# Side-chain recognition at the surface of a putative peptidase

The surface covered by the binder combined loops bearing hydrophobic side chains and exposed backbone with strands and a helix rich in charged residues. It belonged to a putative peptidase from Pseudomonadota, and the binder was a helical miniprotein of 66 residues. All structures, and every gain, loss or tie in binding, were estimated by computation rather than measured.

Target sequence: MEPDLTAIMRLVERNAERLLEEAVAIATIPAPSFNEAKRGAHIARRFSEVGLADVASDEIGNVTGRRAGRGPRVMVVSHMDTVFPLETPLQPRVEGDRLYCPGIRDNSAAVANLISLARLLQESNLSLPCDLILASSVCEEGLGDLRGIRRLMATWGDKVDAVVAYDGDLGTVVYGGAGSKRYKITYRAEGGHSFSAFGNPSAVHGLAAACARFCQIPVPRDPKTTLNVGKFNGGVSVNVIAQEAVAVIDMRSVSQLELEKVASAARDIFQTTAQEFGCQHDIEQVGDRPGGGIDAAHPLIRTACDVLTAMGITPNKTYSSTDANIPFSLDIPALSIGSSLGKGVHSVGESLHIPSMVPGLQQLIQFLSRLDSTVVPSRSRT

Starting binder sequence: RKLNFLNPEDDRKFLKEARKMEAKFYKEFPELFEKMGDDPEYFFDKMFEFMQQSPVVKAYFKWLRR

The two are predicted to dock like this:
């Protein structure tokens, strides 16, 4: 039996100005990745003020709070960090139905809607079929390398039944995230004068052969898997047999299994080709982003799409890199759903479509109201 | 001694170095930041490469991915 949500949907509409005020308060506190402490303190204070239980900050600055409920435990996470340097001007500017502020749509508006979710659930006394952990993570962007959600999953991964990343454009439903591995390969050889030492190993000859073989590794189109030699450098002079060559390769897949397969084949090729050409080799991992996903027909994905369709929004099911990458890689049921609409994400000219915050929060409430044990079974470990 | 980033002292050492290296990157490559919105993956790939010139930052990412 689905609850009647009419009253809380209207309450969200009546709170449109307060939704924006919450977002502006967050967006105007600087929070570059690795430097989120002041924003985190604000979020923790607001979580407590809107009645969440067990509000805590962990050792790296993630903020969590709980709204107790019966049924499966669902973590909803929105990252607090931004891509902008600490000194970036953050003065908000309204122009028509848009608010201009760096980081306002990505991801301050989403964090604000988690705070407003807690406030309006309390004011309406609405019962959800799930036990909620609301989280605001650090270091989702850029070089943060998902360290916030990695820590959250270390603490909570065995204690939650699903993870919802609340991030991105309203209408988007992310059911997977591509992973990547990158290697820096160095070949070394004795070298020598190109004429008088002819026959000595060449680092350039060896590495060129290895890269050619690497490019021929068979990879599937589905699950999409790719490989690339992005950099290749070597040699010092035309008349010198090269003593050193360096390549940087990139491998990606929407399947963690396929990513591991191509990476293993790559290591074997670079190792055996070095031996064949008489070169010393070194293979250094210089990038590793885990990936994975769930079935596009998974009950979480169907439920998210049904909510959007009922709102008259066409769902866009896709792959993207989000906080959900980490629970995907751990086989924890997860997805990402969008929060609002904007333009200029990752630029100082970023703007939020102000009216979009209302349906963004209405979507989240409707989605959570459907997350009972039939959609999110209790997890067990083996 | 080997760095362990569950240890708060080692984590603080990482954060100090990461902030320093980010500041240097923005000073040396301001044009990349101006174009970040056009290709954010390229921007962050370049920043990641640059920041790993710090042995502490490099050690952190190796540890994080273990």
């Amino acid at each position: 039996m689905e609850p009647d949500l009419t009253a809380i949907m209207r309450l969200v509409e009546r709170n449109a100005e307060r939704l924006l005020e919450e977002a502006v308060a967050i967006a105007t506190i600087p929070a570059p990745s690795f430097n989120e402490a002041k924003r985190g303190a604000h979020i923790a204070r607001r979580f407590s003020e809107v009645g969440l239980a067990d509000v805590a900050s962990d050792e790296i600055g993630n903020v969590t709070g709980r709204r107790a409920g019966r049924g499966p435990r669902v973590m909803v996470v929105s990252h607090m960090d931004t891509v902008f340097p600490l000194e970036t001007p953050l003065q908000p500017r309204v122009e028509g139905d848009r608010l201009y502020c760096p980081g306002i749509r990505d991801n301050s508006a989403a964090v604000a809607n988690l705070i407003s979710l807690a406030r309006l659930l309390q004011e309406s006394n609405l019962s959800l079929p799930c036990d909620l952990i609301l989280a605001s993570s650090v270091c989702e962007e850029g070089l943060g390398d998902l360290r916030g959600i990695r820590r959250l999953m270390a603490t909570w991964g065995d204690k939650v039944d699903a993870v919802v990343a609340y991030d991105g454009d309203l209408g988007t439903v992310v059911y997977g995230g591509a992973g990547s591995k990158r290697y820096k390969i160095t070949y070394r050889a004795e070298g020598g004068h190109s004429f008088s030492a002819f026959g000595n190993p060449s680092a350039v000859h060896g590495l060129a052969a290895a890269c050619a073989r690497f490019c021929q590794i068979p990879v599937p189109r589905d699950p999409k898997t790719t490989l690339n030699v992005g950099k290749f450098n070597g040699g010092v002079s035309v008349n010198v047999i090269a003593q050193e060559a360096v390549a940087v390769i990139d491998m990606r897949s929407v399947s963690q299994l396929e990513l591991e397969k191509v990476a293993s084949a790559a290591r074997d090729i670079f190792q055996t080709t070095a031996q064949e050409f008489g070169c010393q080799h070194d293979i250094e991992q210089v990038g590793d982003r885990p990936g994975g996903g769930i079935d596009a027909a998974h009950p979480l994905i169907r439920t998210a799409c049904d909510v959007l369709t009922a709102m008259g929004i066409t769902p866009n099911k896709t792959y993207s890199s989000t906080d959900a990458n980490i629970p995907f890689s751990l086989d924890i049921p997860a997805l990402s759903i969008g929060s609002s609409l904007g333009k200029g994400v990752h630029s100082v000219g970023e703007s939020l479509h102000i009216p979009s915050m209302v349906p963004g929060l209405q979507q989240l409430i409707q989605f959570l109201s459907r997350l009972d044990s039939t959609v999110v079974p209790s997890r067990s470990r083996t | 001694r080997k760095l362990n980033f569950l240890n708060p002292e080692d984590d603080r050492k990482f954060l100090k170095e990461a902030r320093k290296m980010e500041a240097k990157f923005y000073k040396e490559f301001p044009e990349l930041f101006e174009k970040m919105g056009d290709d954010p993956e390229y921007f962050f790939d370049k920043m990641f490469e640059f920041m790993q010139q710090s042995p502490v930052v490099k050690a952190y990412f190796k540890w994080l991915r273990r």

Each step changed the incumbent, the best design up to that point, and was compared with it.

## 1. R19L

Binder R19, in helix 1, hydrogen-bonded to the backbone of target F34 and lay against target N35. The binder carrying R19L was predicted to underperform the incumbent and was set aside. No reliable bound arrangement emerged. Leucine's side chain cannot donate a hydrogen bond, which may explain the loss.

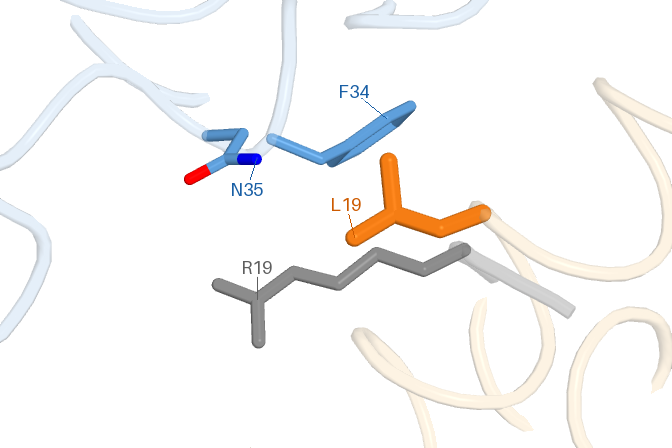
R19L near target F34 and N35, with the old side chain gray, the new one orange and target residues blue. Dashes in these pictures mark polar contacts in a single prediction; a bond that most other predictions lack is treated as absent in the text.

## 2. L64M

Binder L64, in helix 4, rested against target D145 and R150. Predicted binding after L64M was stronger, and the variant became the incumbent. Methionine only grazed target D145, R147 and R150. Binder R65 gained a backbone hydrogen bond to target Q285, while binder F61 left target D145. Helix 4 may have settled differently, but the contacts offered no clear explanation.

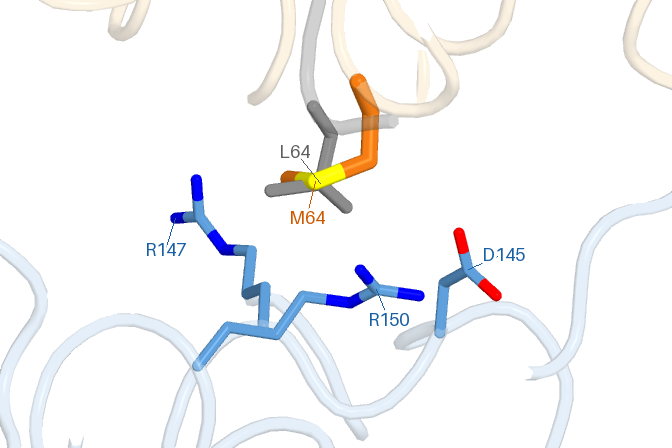
L64M near target D145, R147 and R150.

## 3. F14Y + R19W + E41D

Binder F14 and R19 both engaged target F34, and binder E41, in helix 3, formed salt bridges with target R182 and R252. The variant's modelled grip was far looser than before, so it was dropped. Its placement on the target was uncertain. An added hydroxyl, a bulky indole or a shortened acid could each have been responsible.

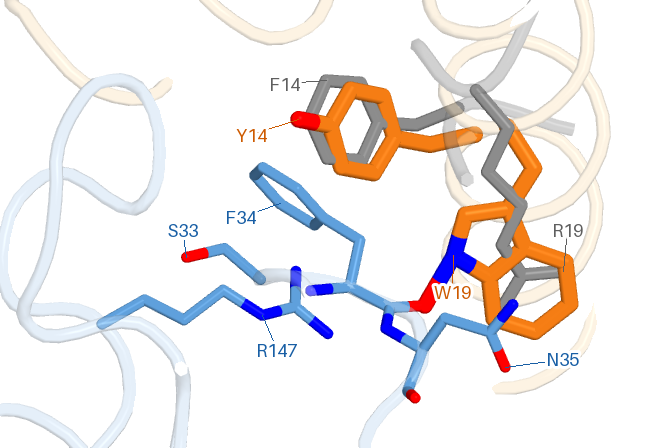
R19W and F14Y near target S33, F34, N35 and R147.

## 4. R65Q

Binder R65 formed a salt bridge with target D145, hydrogen-bonded to target Q285 and V286, and lay along target G287 and D288. With R65Q, the binder fell short of the incumbent in predicted binding and was not kept. Glutamine touched only target D288, although binder R19 gained a hydrogen bond to target N35. The shorter side chain apparently could not span the gap between the target's strand and D145.

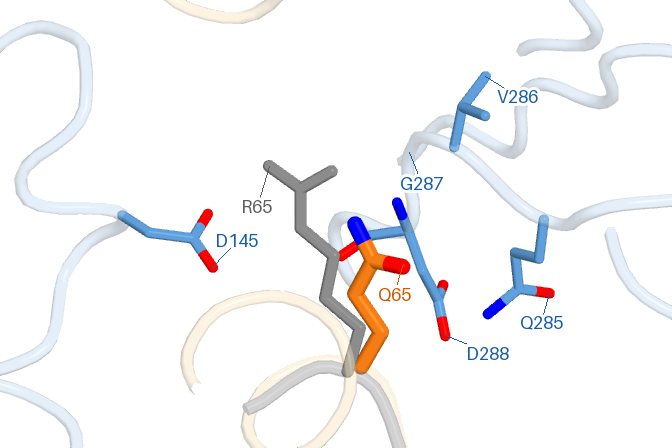
R65Q near target D145 and Q285 through D288.

## 5. D45V + M64Q

Binder D45, in helix 3, paired with target R182, while binder M64 brushed target D145, R147 and R150. Computed binding after these changes was weaker, and the incumbent stayed. The complex could not be modelled with confidence. Valine removed a charge partner for the target arginine, a plausible cost, but the more polar residue at 64 may also have mattered.

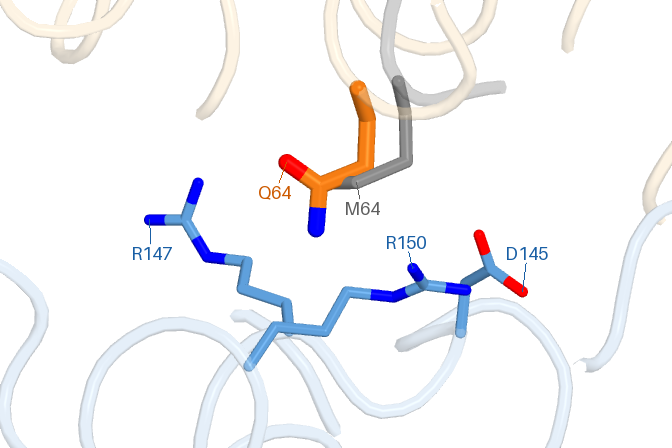
M64Q near target D145, R147 and R150.

## 6. D11E + Y26H + F33W

Binder D11 formed a salt bridge with target R147. Binder Y26 hydrogen-bonded to the backbone of target V83 and touched target P85, while binder F33, in helix 2, nestled against target F84, P85 and V348. The variant's predicted hold was much looser, and it was discarded. No dependable binding position was found. Each change preserved some chemical character but altered reach or bulk, suggesting that at least one site needed a close fit.

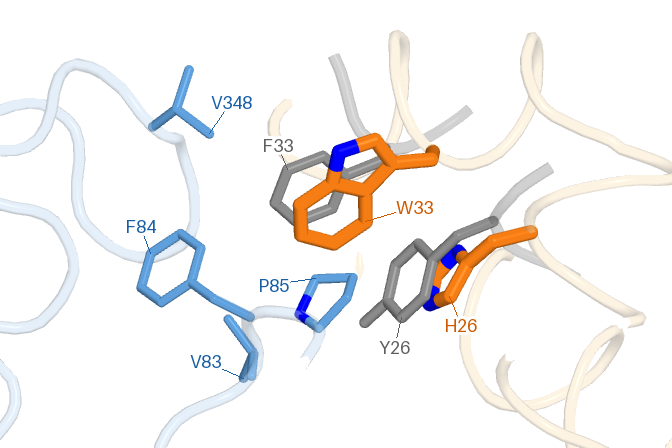
F33W and Y26H near target V83, F84, P85 and V348.

## 7. E22Q + R65Y

Binder E22, in helix 1, scarcely reached target S33, and binder R65 linked target D145 to the strand from Q285 to D288. The binder carrying both changes was predicted to outperform the incumbent by a wide margin, and replaced it.

Binder Q22 hydrogen-bonded to the backbone of target S33 and met target F34. Binder Y65 hydrogen-bonded to target D145 and covered Q285 through D288, and binder P40 gained contact with target H346. An amide can donate a hydrogen bond where a carboxylate cannot, and a flat ring suits the backbone exposed at a glycine. Either change, or both, could have supplied the gain.

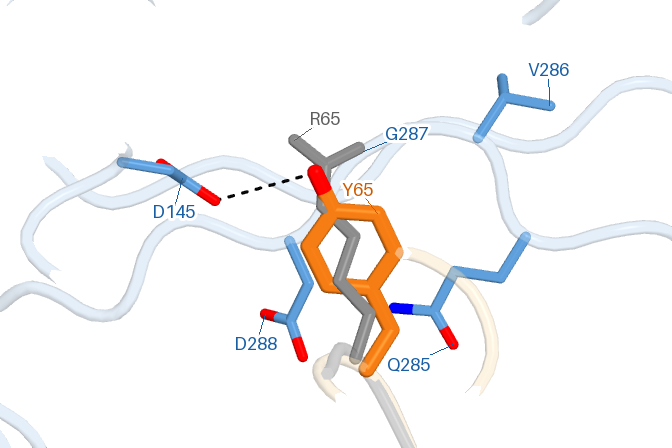
R65Y near target D145 and Q285 through D288.

## 8. E49L + K62M

Binder E49, in helix 3, formed a salt bridge with target K231, while binder K62, in helix 4, only skimmed target E284. Predicted binding after these changes was far weaker, and neither was retained. Binder L49 hardly reached the lysine, and binder M62 had no lasting contact. Binder P40 also left target H346, and binder Y65 left target V286. Removing two charges that complemented the target was a likely cause.

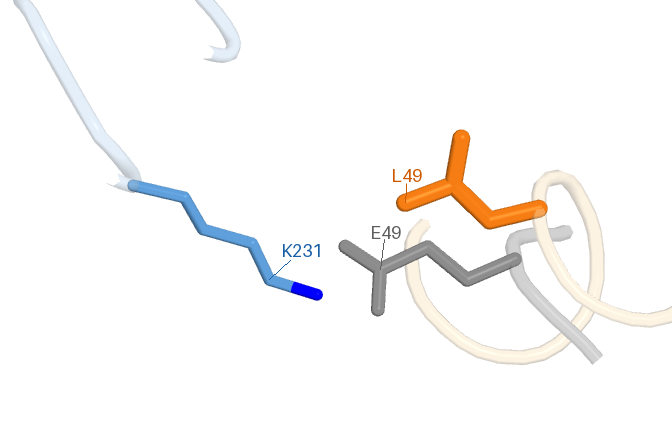
E49L near target K231.

## 9. L15A + F44Q

Binder L15, in helix 1, leaned on target F34, and binder F44, in helix 3, covered target V83 and G142. The variant's computed grip was far looser, leaving the incumbent in place. Binder A15 lost F34 and only grazed target R147, while binder Q44 kept G142 alone. New contacts from binder F14 to target R147 and binder R19 to target F34 apparently could not offset the lost hydrophobic packing.

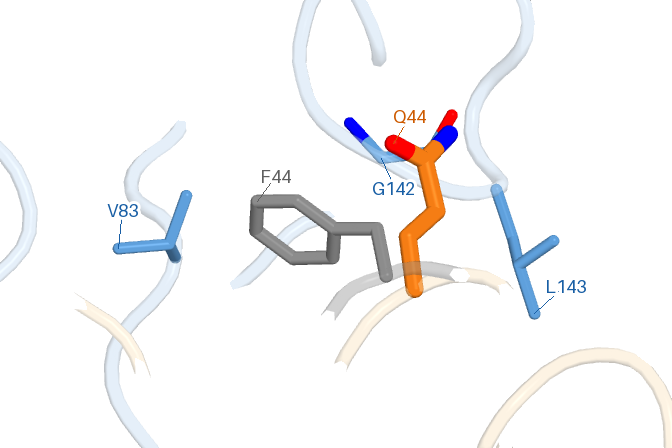
F44Q near target V83, G142 and L143.

## 10. D45E + Y65L

Binder D45 paired with target R182, and binder Y65 joined target D145 to the neighboring strand. This variant was expected to bind less well than the incumbent and was not adopted. Binder E45 lost the salt bridge and barely reached target K231. Binder L65 still covered target Q285 through D288, with a backbone hydrogen bond to Q285, but no longer bonded to D145. Either missing polar link could have accounted for the decline.

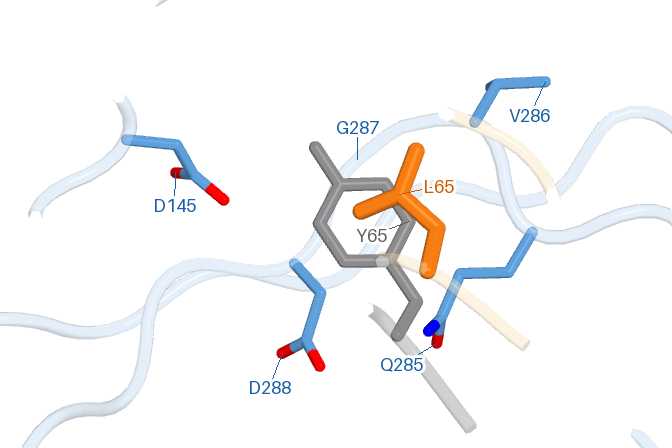
Y65L near target D145 and Q285 through D288.

## 11. M47A + F48R + M64L

Binder M47 and F48, in helix 3, both touched target L143, and F48 also met target V286. Binder M64 by then rested on target R150. Modelled binding after the three changes was stronger, giving a new incumbent.

Binder A47 kept L143, and the restored L64 kept R150. Binder R48 hydrogen-bonded to the backbone of target G142, despite lying near the like charges of target R182 and R289. Binder F44 extended to target L143 and H346, and binder F14 reached target R147, though binder Q22 left target F34. The new bond and repacking may have outweighed the repulsion, but no single change could be credited.

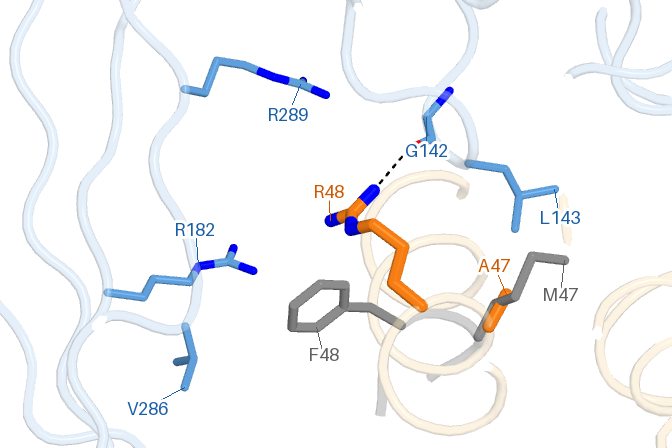
F48R and M47A near target G142, L143, R182, V286 and R289.

## 12. A18L + R48K

Binder A18, in helix 1, sat against target F34, and binder R48 bonded to the backbone of target G142. The variant's predicted grip was looser, and it was passed over. Binder L18 still touched F34, while binder K48 traded G142 for contact with target L143 and a bond to the backbone of target V286. Binder F14, Y26 and F44 lost their links to target R147, V83 and H346, respectively. The larger leucine or the redirected lysine may have shifted the binder.

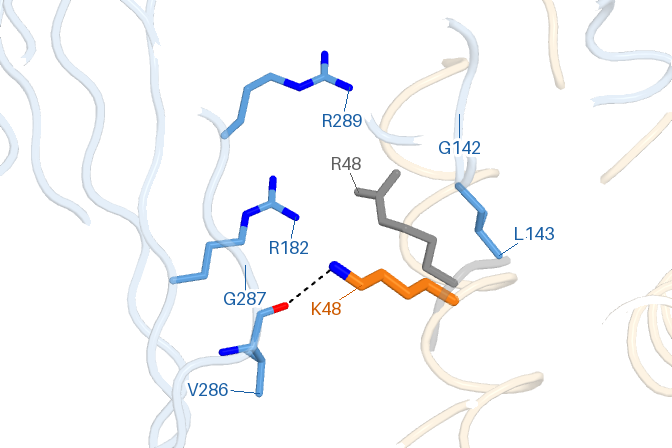
R48K near target G142, L143, R182, V286, G287 and R289.

## 13. L15S

Binder L15 packed against the ring of target F34. The binder carrying L15S trailed the incumbent by far in predicted binding and was rejected. Serine hydrogen-bonded to target R147, and binder R19 gained packing against F34. Like alanine earlier, however, serine itself lost the ring, suggesting that this position needed hydrophobic bulk more than a polar bond.

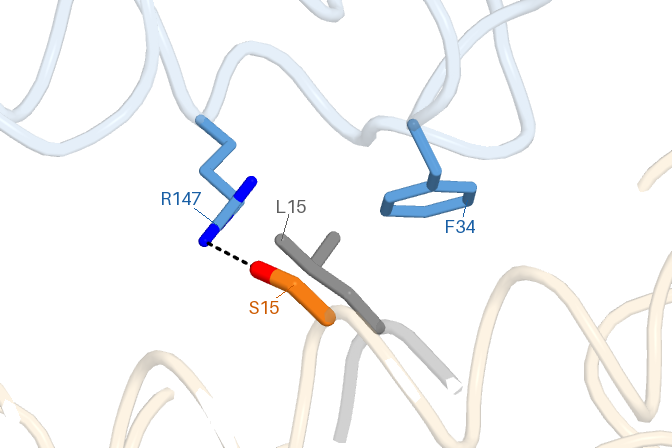
L15S near target F34 and R147.

## 14. Y65K

Binder Y65 hydrogen-bonded to target D145 and lay across Q285 through D288. Computed binding after Y65K was far weaker, so tyrosine stayed. Lysine bonded to the backbone of target Q285 and touched Q285 and D288, but missed D145, V286 and G287. Binder F61 regained target D145, while binder E49 lost its salt bridge with target K231. Positive charge alone seemed insufficient: only arginine and tyrosine had both reached D145 and covered the strand.

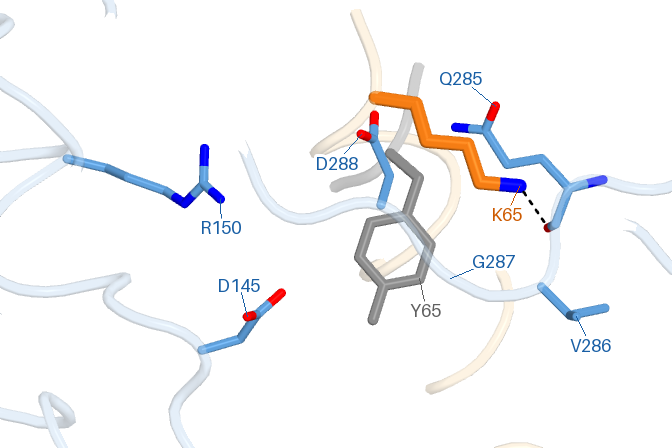
Y65K near target D145, R150 and Q285 through D288.

## The resulting design

The best design came from step 11 and carried E22Q + M47A + F48R + R65Y, with position 64 back at leucine. It was predicted to bind far better than the starting binder, through a confidently modelled interface.

Final binder sequence: RKLNFLNPEDDRKFLKEARKMQAKFYKEFPELFEKMGDDPEYFFDKAREFMQQSPVVKAYFKWLYR

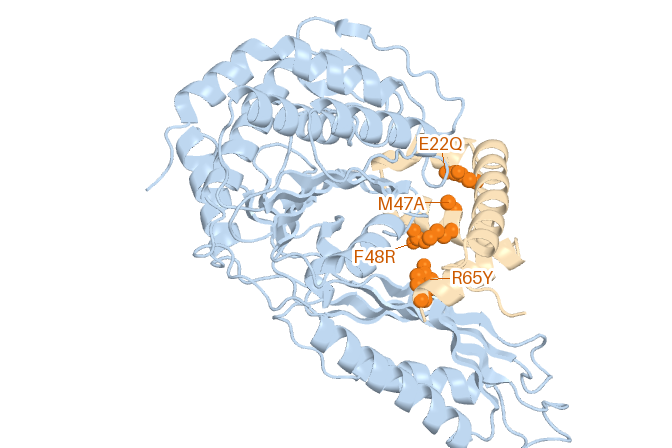
The final complex, with the target pale blue, the binder pale orange and side chains differing from the start as orange spheres.

## What the target wanted

The clearest preferences in the predictions came from single changes. They favored leucine at binder 15 against target F34, arginine at binder 19 for that residue's backbone, and tyrosine at binder 65 to cover the target strand while bonding to D145.

Grouped changes gave less certain guidance. The favored design placed binder F14 and a small A18 beside target F34, and binder Y26, F33 and F44 around the target's V83 loop. It combined Q22, A47 and an R48 that reached the backbone of target G142. Binder acids D11, E41, D45 and E49 met target R147, R182, R252 and K231, while binder 64 accommodated leucine or methionine.

The predictions argued against small residues at binder 15, leucine at 19, and glutamine or lysine at 65. They also discouraged removing or resizing the paired acids, although those changes were never tested alone.